The target was the S-layer homology domain-containing protein from Cohnella, and the binder was a nanobody, numbered here sequentially along its chain.

Target sequence: MTREQLREQLVVLLYRYVQHNNRDITVTGDLSGFTDKDKIYDWANGSMKWAVGKGLISGIGNEMLDPSGTATRAEIAAILMRFLIGQDFI

Starting nanobody: QVQLVESGGGLVQAGGSLRLSCAASGSIANAISVGWYRQAPGKQRELVAAIVIFDIIVYADSVKGRFTLSRDNAKNTVYLQMNSLKPEDTAVYYCNVIENRNYWGQGTQVTVSS

Predicted structure:
Amino acid sequence: MTREQLREQLVVLLYRYVQHNNRDITVTGDLSGFTDKDKIYDWANGSMKWAVGKGLISGIGNEMLDPSGTATRAEIAAILMRFLIGQDFI
Amino acid sequence: QVQLVESGGGLVQAGGSLRLSCAASGSIANAISVGWYRQAPGKQRELVAAIVIFDIIVYADSVKGRFTLSRDNAKNTVYLQMNSLKPEDTAVYYCNVIENRNYWGQGTQVTVSS
Repeated sequence: MTREQLREQLVVLLYRYVQHNNRDITVTGDLSGFTDKDKIYDWANGSMKWAVGKGLISGIGNEMLDPSGTATRAEIAAILMRFLIGQDFI
Repeated sequence: QVQLVESGGGLVQAGGSLRLSCAASGSIANAISVGWYRQAPGKQRELVAAIVIFDIIVYADSVKGRFTLSRDNAKNTVYLQMNSLKPEDTAVYYCNVIENRNYWGQGTQVTVSS
């Protein structure tokens, strides 16, 4: 069975790791420009704002986040690469 | 608690090869990331290569095509094959595992002479 990773689940995973390791979780991004921001589940909302604020995600185009959409392998690689390079996370 | 032990560093001439190993004391199968960073004197630690979720592998641009990251899940061991080494690859190489916590090895020195 192929595993799928929803964008908001990936973001929450990274947020929880950062929080657990006492890194900066105080940054919050502005989601007002995304037309689908209300589709973010309540449990992921803070994490998504954090990820936008930290530059880990910037949307999928057309002013959309698609938080419950499946992340492509290329998208996962890009997000994780930014995370692993970032001095604030590691 | 995971302990990481690096090995395989040393002195090598430019153009040469080295293979680094990192043995983990416990399972790393559920890690967000397993890989290598390096730090040259006076510089910030930088990512070299990592295996992330879904076995996706990312490499720093400076090592693409020269370095190959792999792992043996049965041995909880990660390998970095370093080919076509350059003096600029000289650094302490650190094994890194990101799971629930951020684990680091003590580092292994790689020195590439011109």

Every structure and every gain or loss in binding described below came from computation, and none was checked by experiment.

### Candidate 1: I32V

The first candidate carried the swap I32V in CDR1, and it was predicted to bind far worse than the starting design, which stayed the incumbent. In the incumbent, the binder's Ile32 packed against the target's Leu13. With Val32 the model found no placement it could trust, so there were no new contacts to compare. Valine is also nonpolar but slightly smaller, and may have filled the space beside Leu13 less well; that alone hardly accounts for so large a drop.

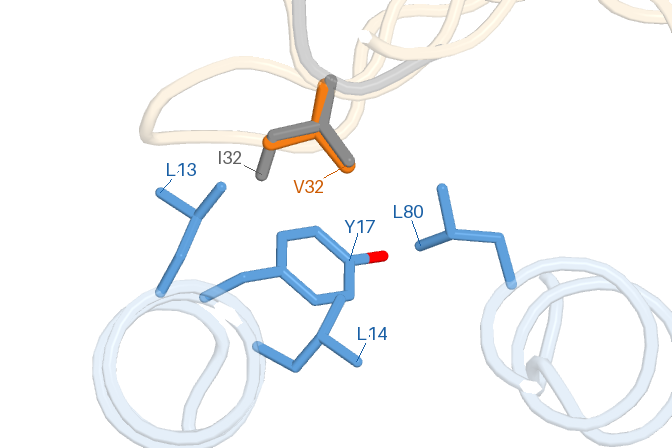
Close-up of I32V, with the old side chain in gray, the new one in orange and target residues including Leu13, Leu14, Tyr17 and Leu80 in blue. Throughout, dashed lines are the polar contacts of just the one model drawn; the description keeps to bonds found in a majority of the models.

### Candidate 2: S33W/I56E

This candidate joined S33W in CDR1 to I56E in CDR2. It was inferior to the incumbent by the score, and the starting design was kept. Ser33 had rested on the target's Leu84, and Ile56 on Arg73, Ile76 and Ala77. In the model the nanobody moved to a different pose, where Trp33 met the target's Gln9, Val12, Leu13 and Trp43, and Glu56 formed a salt bridge with Arg16. Tryptophan is much larger than serine and may not have suited the original arrangement, but the two swaps cannot be judged separately.

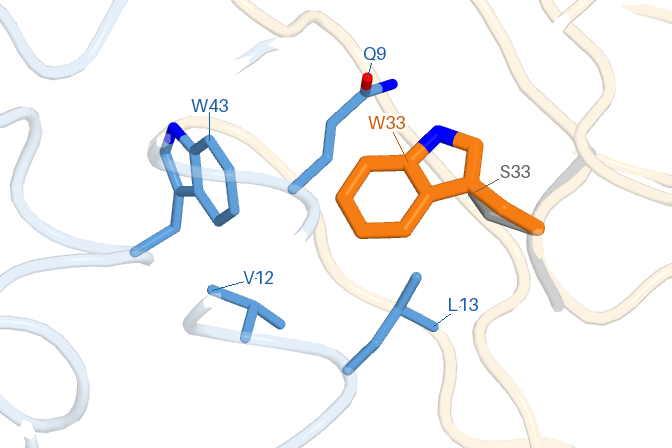
Close-up of S33W, with the old binder laid onto the new pose and the target's Gln9, Val12, Leu13 and Trp43 drawn.

### Candidate 3: I53T/F54L

Two neighbors in CDR2 changed together here, I53T and F54L. The modelled interaction became much weaker, so neither swap was carried forward. Ile53 had packed on the target's Gln5 and Ile76. Phe54 had covered Arg3, Gln5 and Ile76, while its backbone hydrogen-bonded to Arg73. No reliable pose emerged for the pair. Threonine brings polarity and leucine lacks an aromatic ring, so either loss may have contributed.

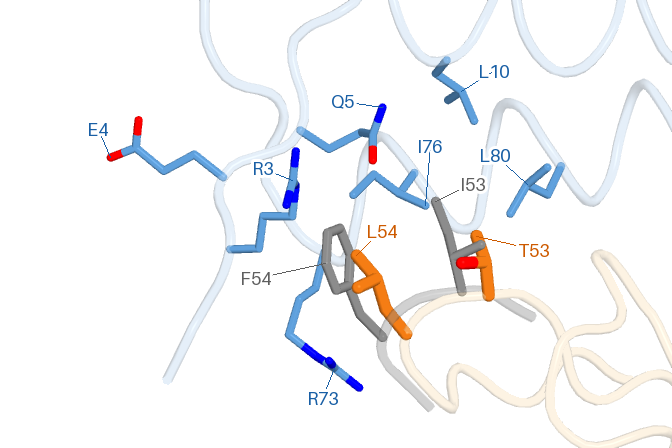
Close-up of I53T and F54L, with target residues including Arg3, Gln5, Arg73 and Ile76 drawn.

### Candidate 4: V52N/R101L

V52N in CDR2 was paired with R101L in CDR3, and the candidate was predicted to bind far worse than the incumbent, which remained the starting design. Val52 had packed on the target's Leu80; Arg101 had only skirted Tyr17, His20 and Asn21. The model again gave no dependable placement. Asparagine's polar amide is a poor match for a leucine, which may have mattered, although the pairing leaves the share of each swap unknown.

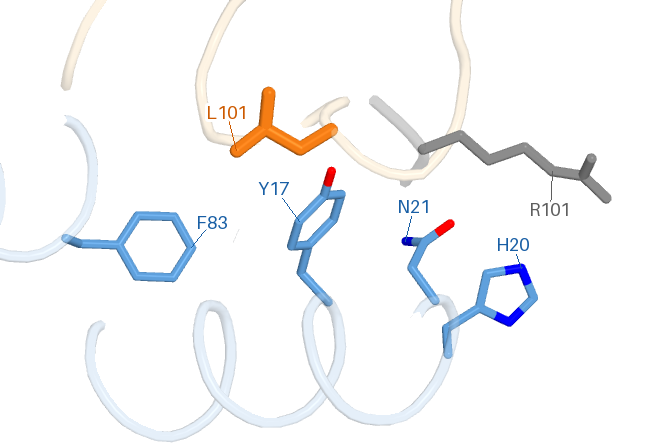
Close-up of R101L, with the target's Tyr17, His20, Asn21 and Phe83 drawn.

### Candidate 5: I32K/I53L

I32K in CDR1 and I53L in CDR2 made up this candidate. By the score it was far inferior, and the starting design stood. The two isoleucines had packed on the target's Leu13 (Ile32) and on Gln5 and Ile76 (Ile53), and no trustworthy pose replaced those contacts. I32K set a positive charge where a nonpolar side chain had faced Leu13, a more drastic change than isoleucine to leucine, but the result belongs to the pair.

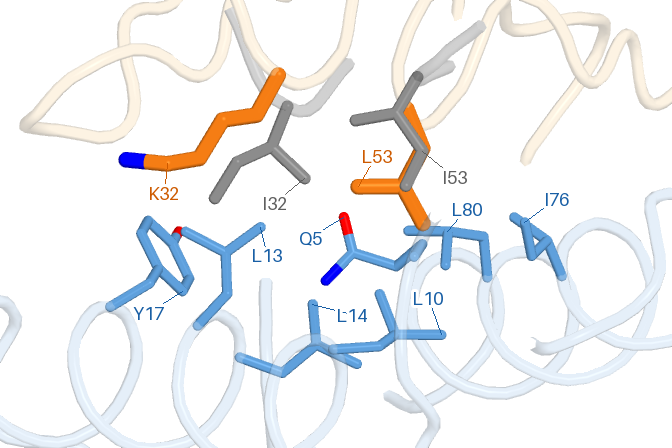
Close-up of I32K and I53L, laid onto the earlier design's pose, with target residues including Gln5, Leu13, Tyr17 and Ile76 drawn.

### Candidate 6: I98K/R101G

Both swaps in this candidate lay in CDR3: I98K and R101G. It was predicted to bind better than the starting design and became the new incumbent, with Lys98 and Gly101 carried forward. Ile98 had packed on the target's Tyr17 alone. Lys98 kept that contact, added Leu84, and its side chain hydrogen-bonded to the backbone of Phe89. Residue 101 stayed at the margin, near Tyr17, His20 and Asn21, before and after. Elsewhere, the binder's Ile32 gained contact with Tyr17, while Asn102 lost its hydrogen bond to and packing on that residue. Lysine's long chain, nonpolar along its length and charged at its end, may explain the gain, though R101G was never separated from it.

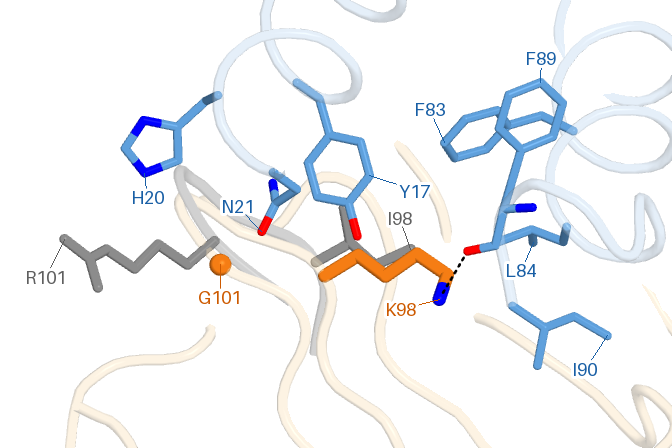
Close-up of I98K and R101G, with target residues including Tyr17, Leu84 and Phe89 drawn.

### Candidate 7: V52E

A single swap in CDR2, V52E, left the modelled interaction far weaker than the incumbent's, and Val52 was retained. That valine packed on the target's Leu80. With Glu52 no convincing pose was found. A negative charge facing a leucine is unfavorable, which probably contributed.

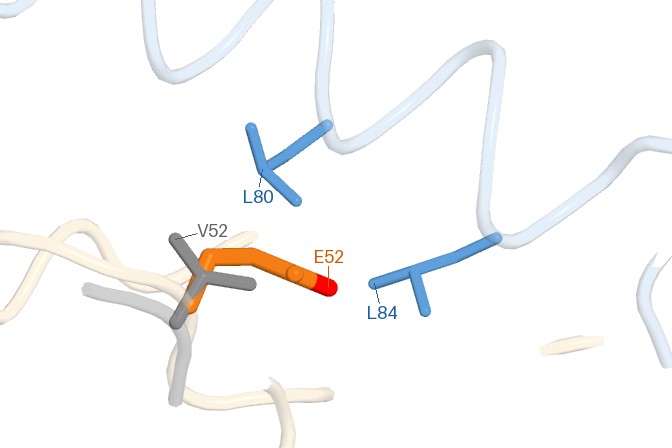
Close-up of V52E, laid onto the earlier design's pose, with the target's Leu80 and Leu84 drawn.

### Candidate 8: Y59M

Y59M, at the end of CDR2, was predicted to bind about as well as the incumbent, and was not adopted. Tyr59 sat at the edge of the interface, only just within reach of the target's Met81, and Met59 did the same. With so little contact on either side of the swap, a neutral result is unsurprising.

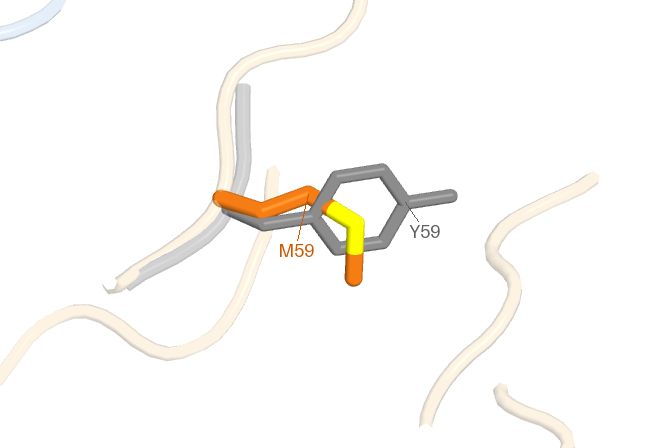
Close-up of Y59M, where no target residue lies close enough to be drawn.

### Candidate 9: I32T

Position 32 changed again, this time through I32T alone. The candidate was far inferior by the score, and Ile32 stayed. In the incumbent, Ile32 touched the target's Tyr17. The model placed the threonine variant in a different pose, with Thr32 against Phe89. Threonine is smaller and more polar than isoleucine, so it may have given this nonpolar site too little to hold.

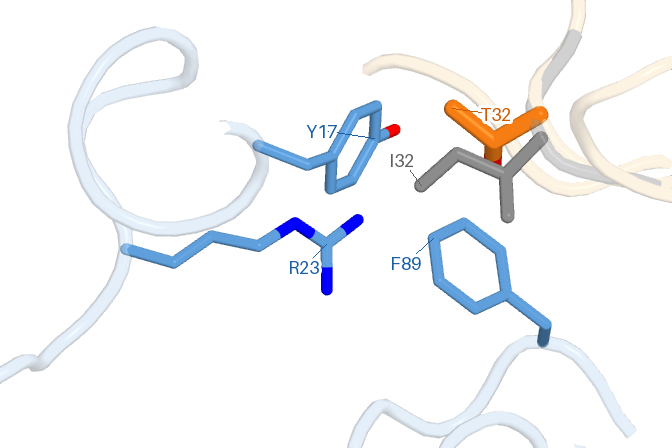
Close-up of I32T, with the old binder laid onto the new pose and the target's Tyr17, Arg23 and Phe89 drawn.

### Candidate 10: F54G/K98I

F54G in CDR2 came together with K98I in CDR3, which restored the original isoleucine. This candidate was predicted to bind far worse, and the incumbent kept Phe54 and Lys98. Gly54 made no lasting contact, giving up Arg3, Gln5, Ile76 and the backbone hydrogen bond to the target's Arg73. Ile98 still packed on Tyr17 but lost Leu84 and the bond to the backbone of Phe89. The binder's Ile53 exchanged Ile76 for Leu80, and the backbones of Asn100 and Asn102 lost their hydrogen bonds to Asn21. Glycine has no side chain to replace the phenylalanine ring, a likely part of the loss, but K98I may have added to it.

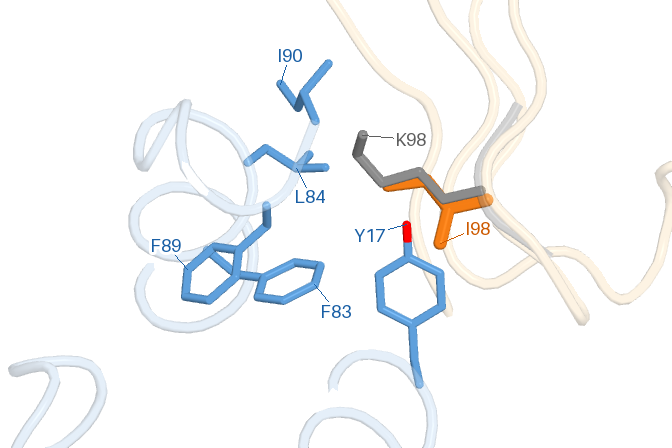
Close-up of K98I, with target residues including Tyr17, Leu84 and Phe89 drawn.

### Candidate 11: Y59L

With Y59L, the predicted binding was essentially unchanged, and the incumbent kept its tyrosine. Leu59, like Tyr59 before it, only grazed the target's Met81. The site appears peripheral enough for a nonpolar side chain to stand in for the aromatic one.

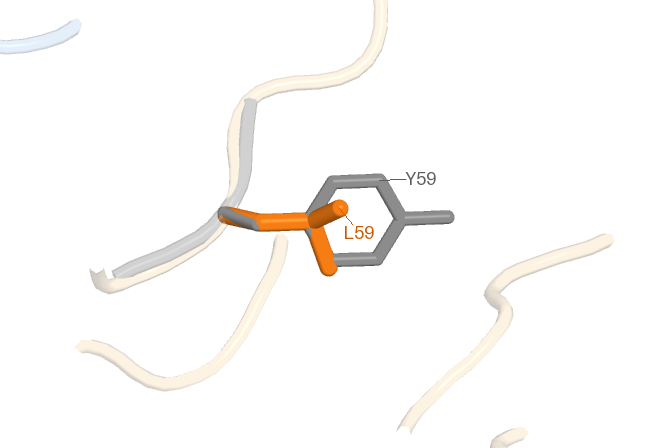
Close-up of Y59L, where no target residue lies close enough to be drawn.

### Candidate 12: D55S/Y59S

Two serines entered CDR2 through D55S and Y59S. The modelled interaction became much weaker, and both swaps were dropped. Asp55 had been close to the target's Arg73 and Tyr59 close to Met81, both only loosely; neither serine held a steady contact, and the whole pose shifted. Losing a negative charge near an arginine may have hurt, but such slight contacts do not explain so large a fall, and the swaps were not tested apart.

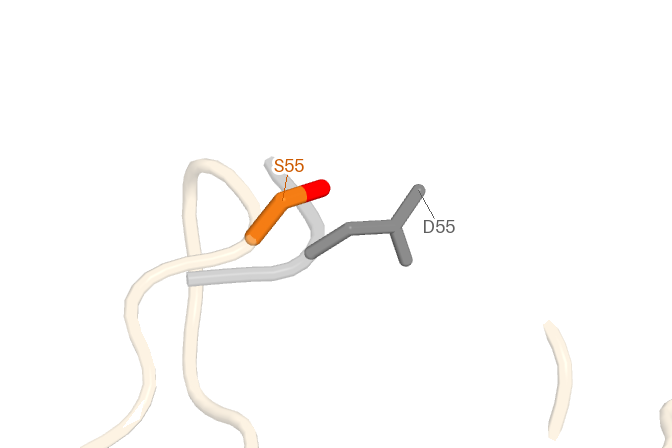
Close-up of D55S, with the old binder laid onto the new pose and no target residue close enough to be drawn.

### Candidate 13: I56D

I56D in CDR2 was predicted to bind worse than the incumbent, so Ile56 remained. Asp56 formed a salt bridge with the target's Arg73, but the packing on Ile76 and Ala77 was gone. Nearby, the binder's Ile53 picked up Leu80. The new ion pair apparently did not make up for the lost nonpolar contact.

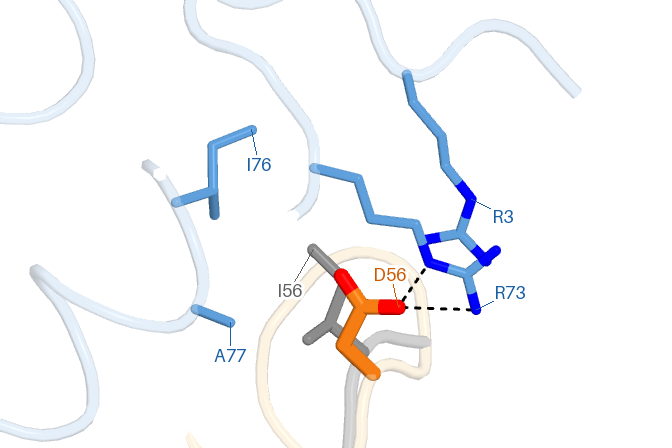
Close-up of I56D, with the target's Arg3, Arg73, Ile76 and Ala77 drawn.

### Candidate 14: F54H

F54H in CDR2 was superior to the incumbent by the score, and His54 was carried forward alongside Lys98 and Gly101. Phe54 had packed on the target's Arg3, Gln5 and Ile76. His54 kept Arg3 and Gln5, gave up Ile76, and added hydrogen bonds from its side chain to Gln5 and to the backbone of Arg3. The backbone bond to Arg73 survived, and the binder's Ile53 gained Leu13. Histidine is both aromatic and polar, which may suit this mixed surface better than a purely nonpolar ring.

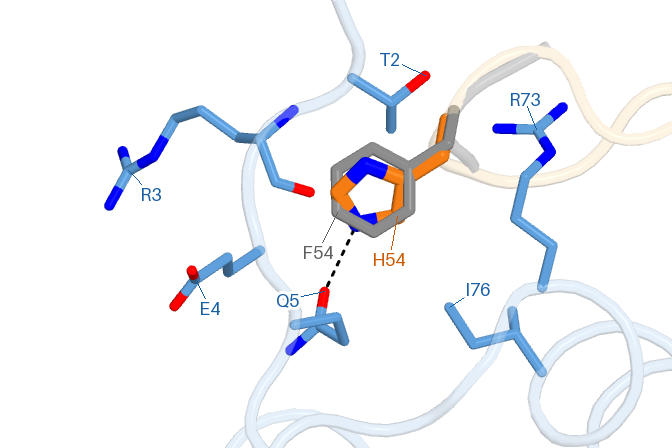
Close-up of F54H, with target residues including Arg3, Gln5, Arg73 and Ile76 drawn.

### Candidate 15: I56L

I56L gave no meaningful change in predicted binding, and Ile56 was kept. Leu56 packed on the same three target residues as before: Arg73, Ile76 and Ala77. The two side chains are equal in size and both nonpolar, consistent with the even result.

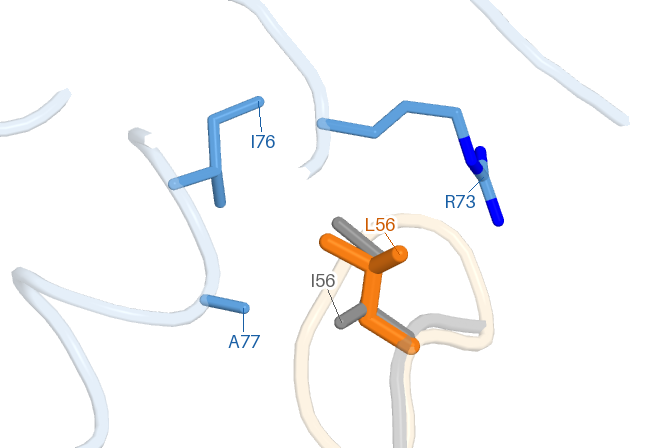
Close-up of I56L, with the target's Arg73, Ile76 and Ala77 drawn.

### Candidate 16: H54F/K98I

This candidate returned two positions to their original residues, through H54F and K98I, while Gly101 stayed. It was predicted to bind worse, and the incumbent held. Phe54 regained Ile76 but lost the side-chain hydrogen bonds to the target's Gln5 and the backbone of Arg3. Ile98 packed on Tyr17 and Ile90, without lysine's contact with Leu84 or its bond to the backbone of Phe89. The binder's Ile53 also lost Leu13. Fewer polar contacts may underlie the decline, which the two swaps share.

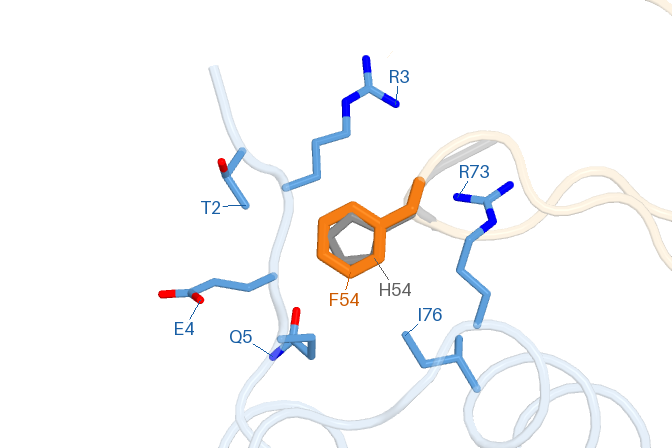
Close-up of H54F, with target residues including Arg3, Gln5, Arg73 and Ile76 drawn.

### The final design

The best design overall was the one reached with F54H. It differed from the starting nanobody by F54H/I98K/R101G and was predicted to bind better than it.

Final nanobody: QVQLVESGGGLVQAGGSLRLSCAASGSIANAISVGWYRQAPGKQRELVAAIVIHDIIVYADSVKGRFTLSRDNAKNTVYLQMNSLKPEDTAVYYCNVKENGNYWGQGTQVTVSS

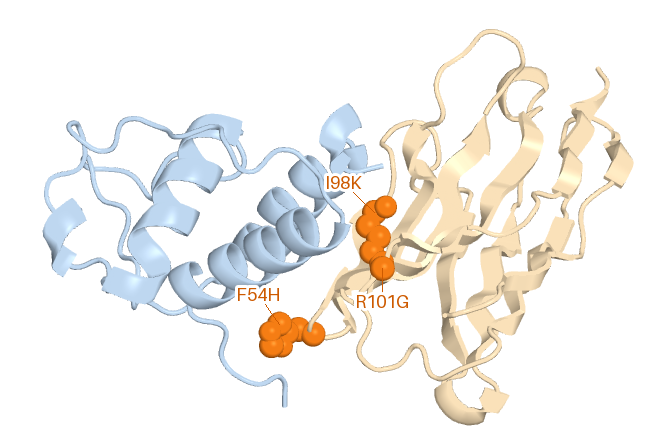
The whole final complex, with the target in pale blue, the binder in pale orange and the side chains that differ from the start shown as orange spheres.

### What this target wants from a binder

The predictions favor a nonpolar core on the binder, set against the target's helices. Position 32, facing Leu13 and Tyr17, appears to need isoleucine: valine and threonine each fared far worse alone, and lysine did so alongside I53L. Position 52, against Leu80, favors valine; glutamate was far worse alone, and asparagine failed together with R101L. Position 56 accepts isoleucine or leucine over Arg73, Ile76 and Ala77, whereas aspartate was worse even with a salt bridge to Arg73.

Polar groups were favored where they kept some packing and also found hydrogen-bonding partners. At position 54, histidine beat phenylalanine in a direct comparison, beside Arg3 and Gln5. At position 98, lysine is the favored choice, reaching Leu84 and the backbone of Phe89, but it was always tested with another swap.

Position 59 tolerates methionine or leucine. The effects of S33W, D55S and changes at positions 53 and 101 remain unresolved, since each was tested only in combination. The predictions advise against placing charge or extra polarity at positions 32, 52 and 56, and against assuming that a new salt bridge will repay lost nonpolar contact.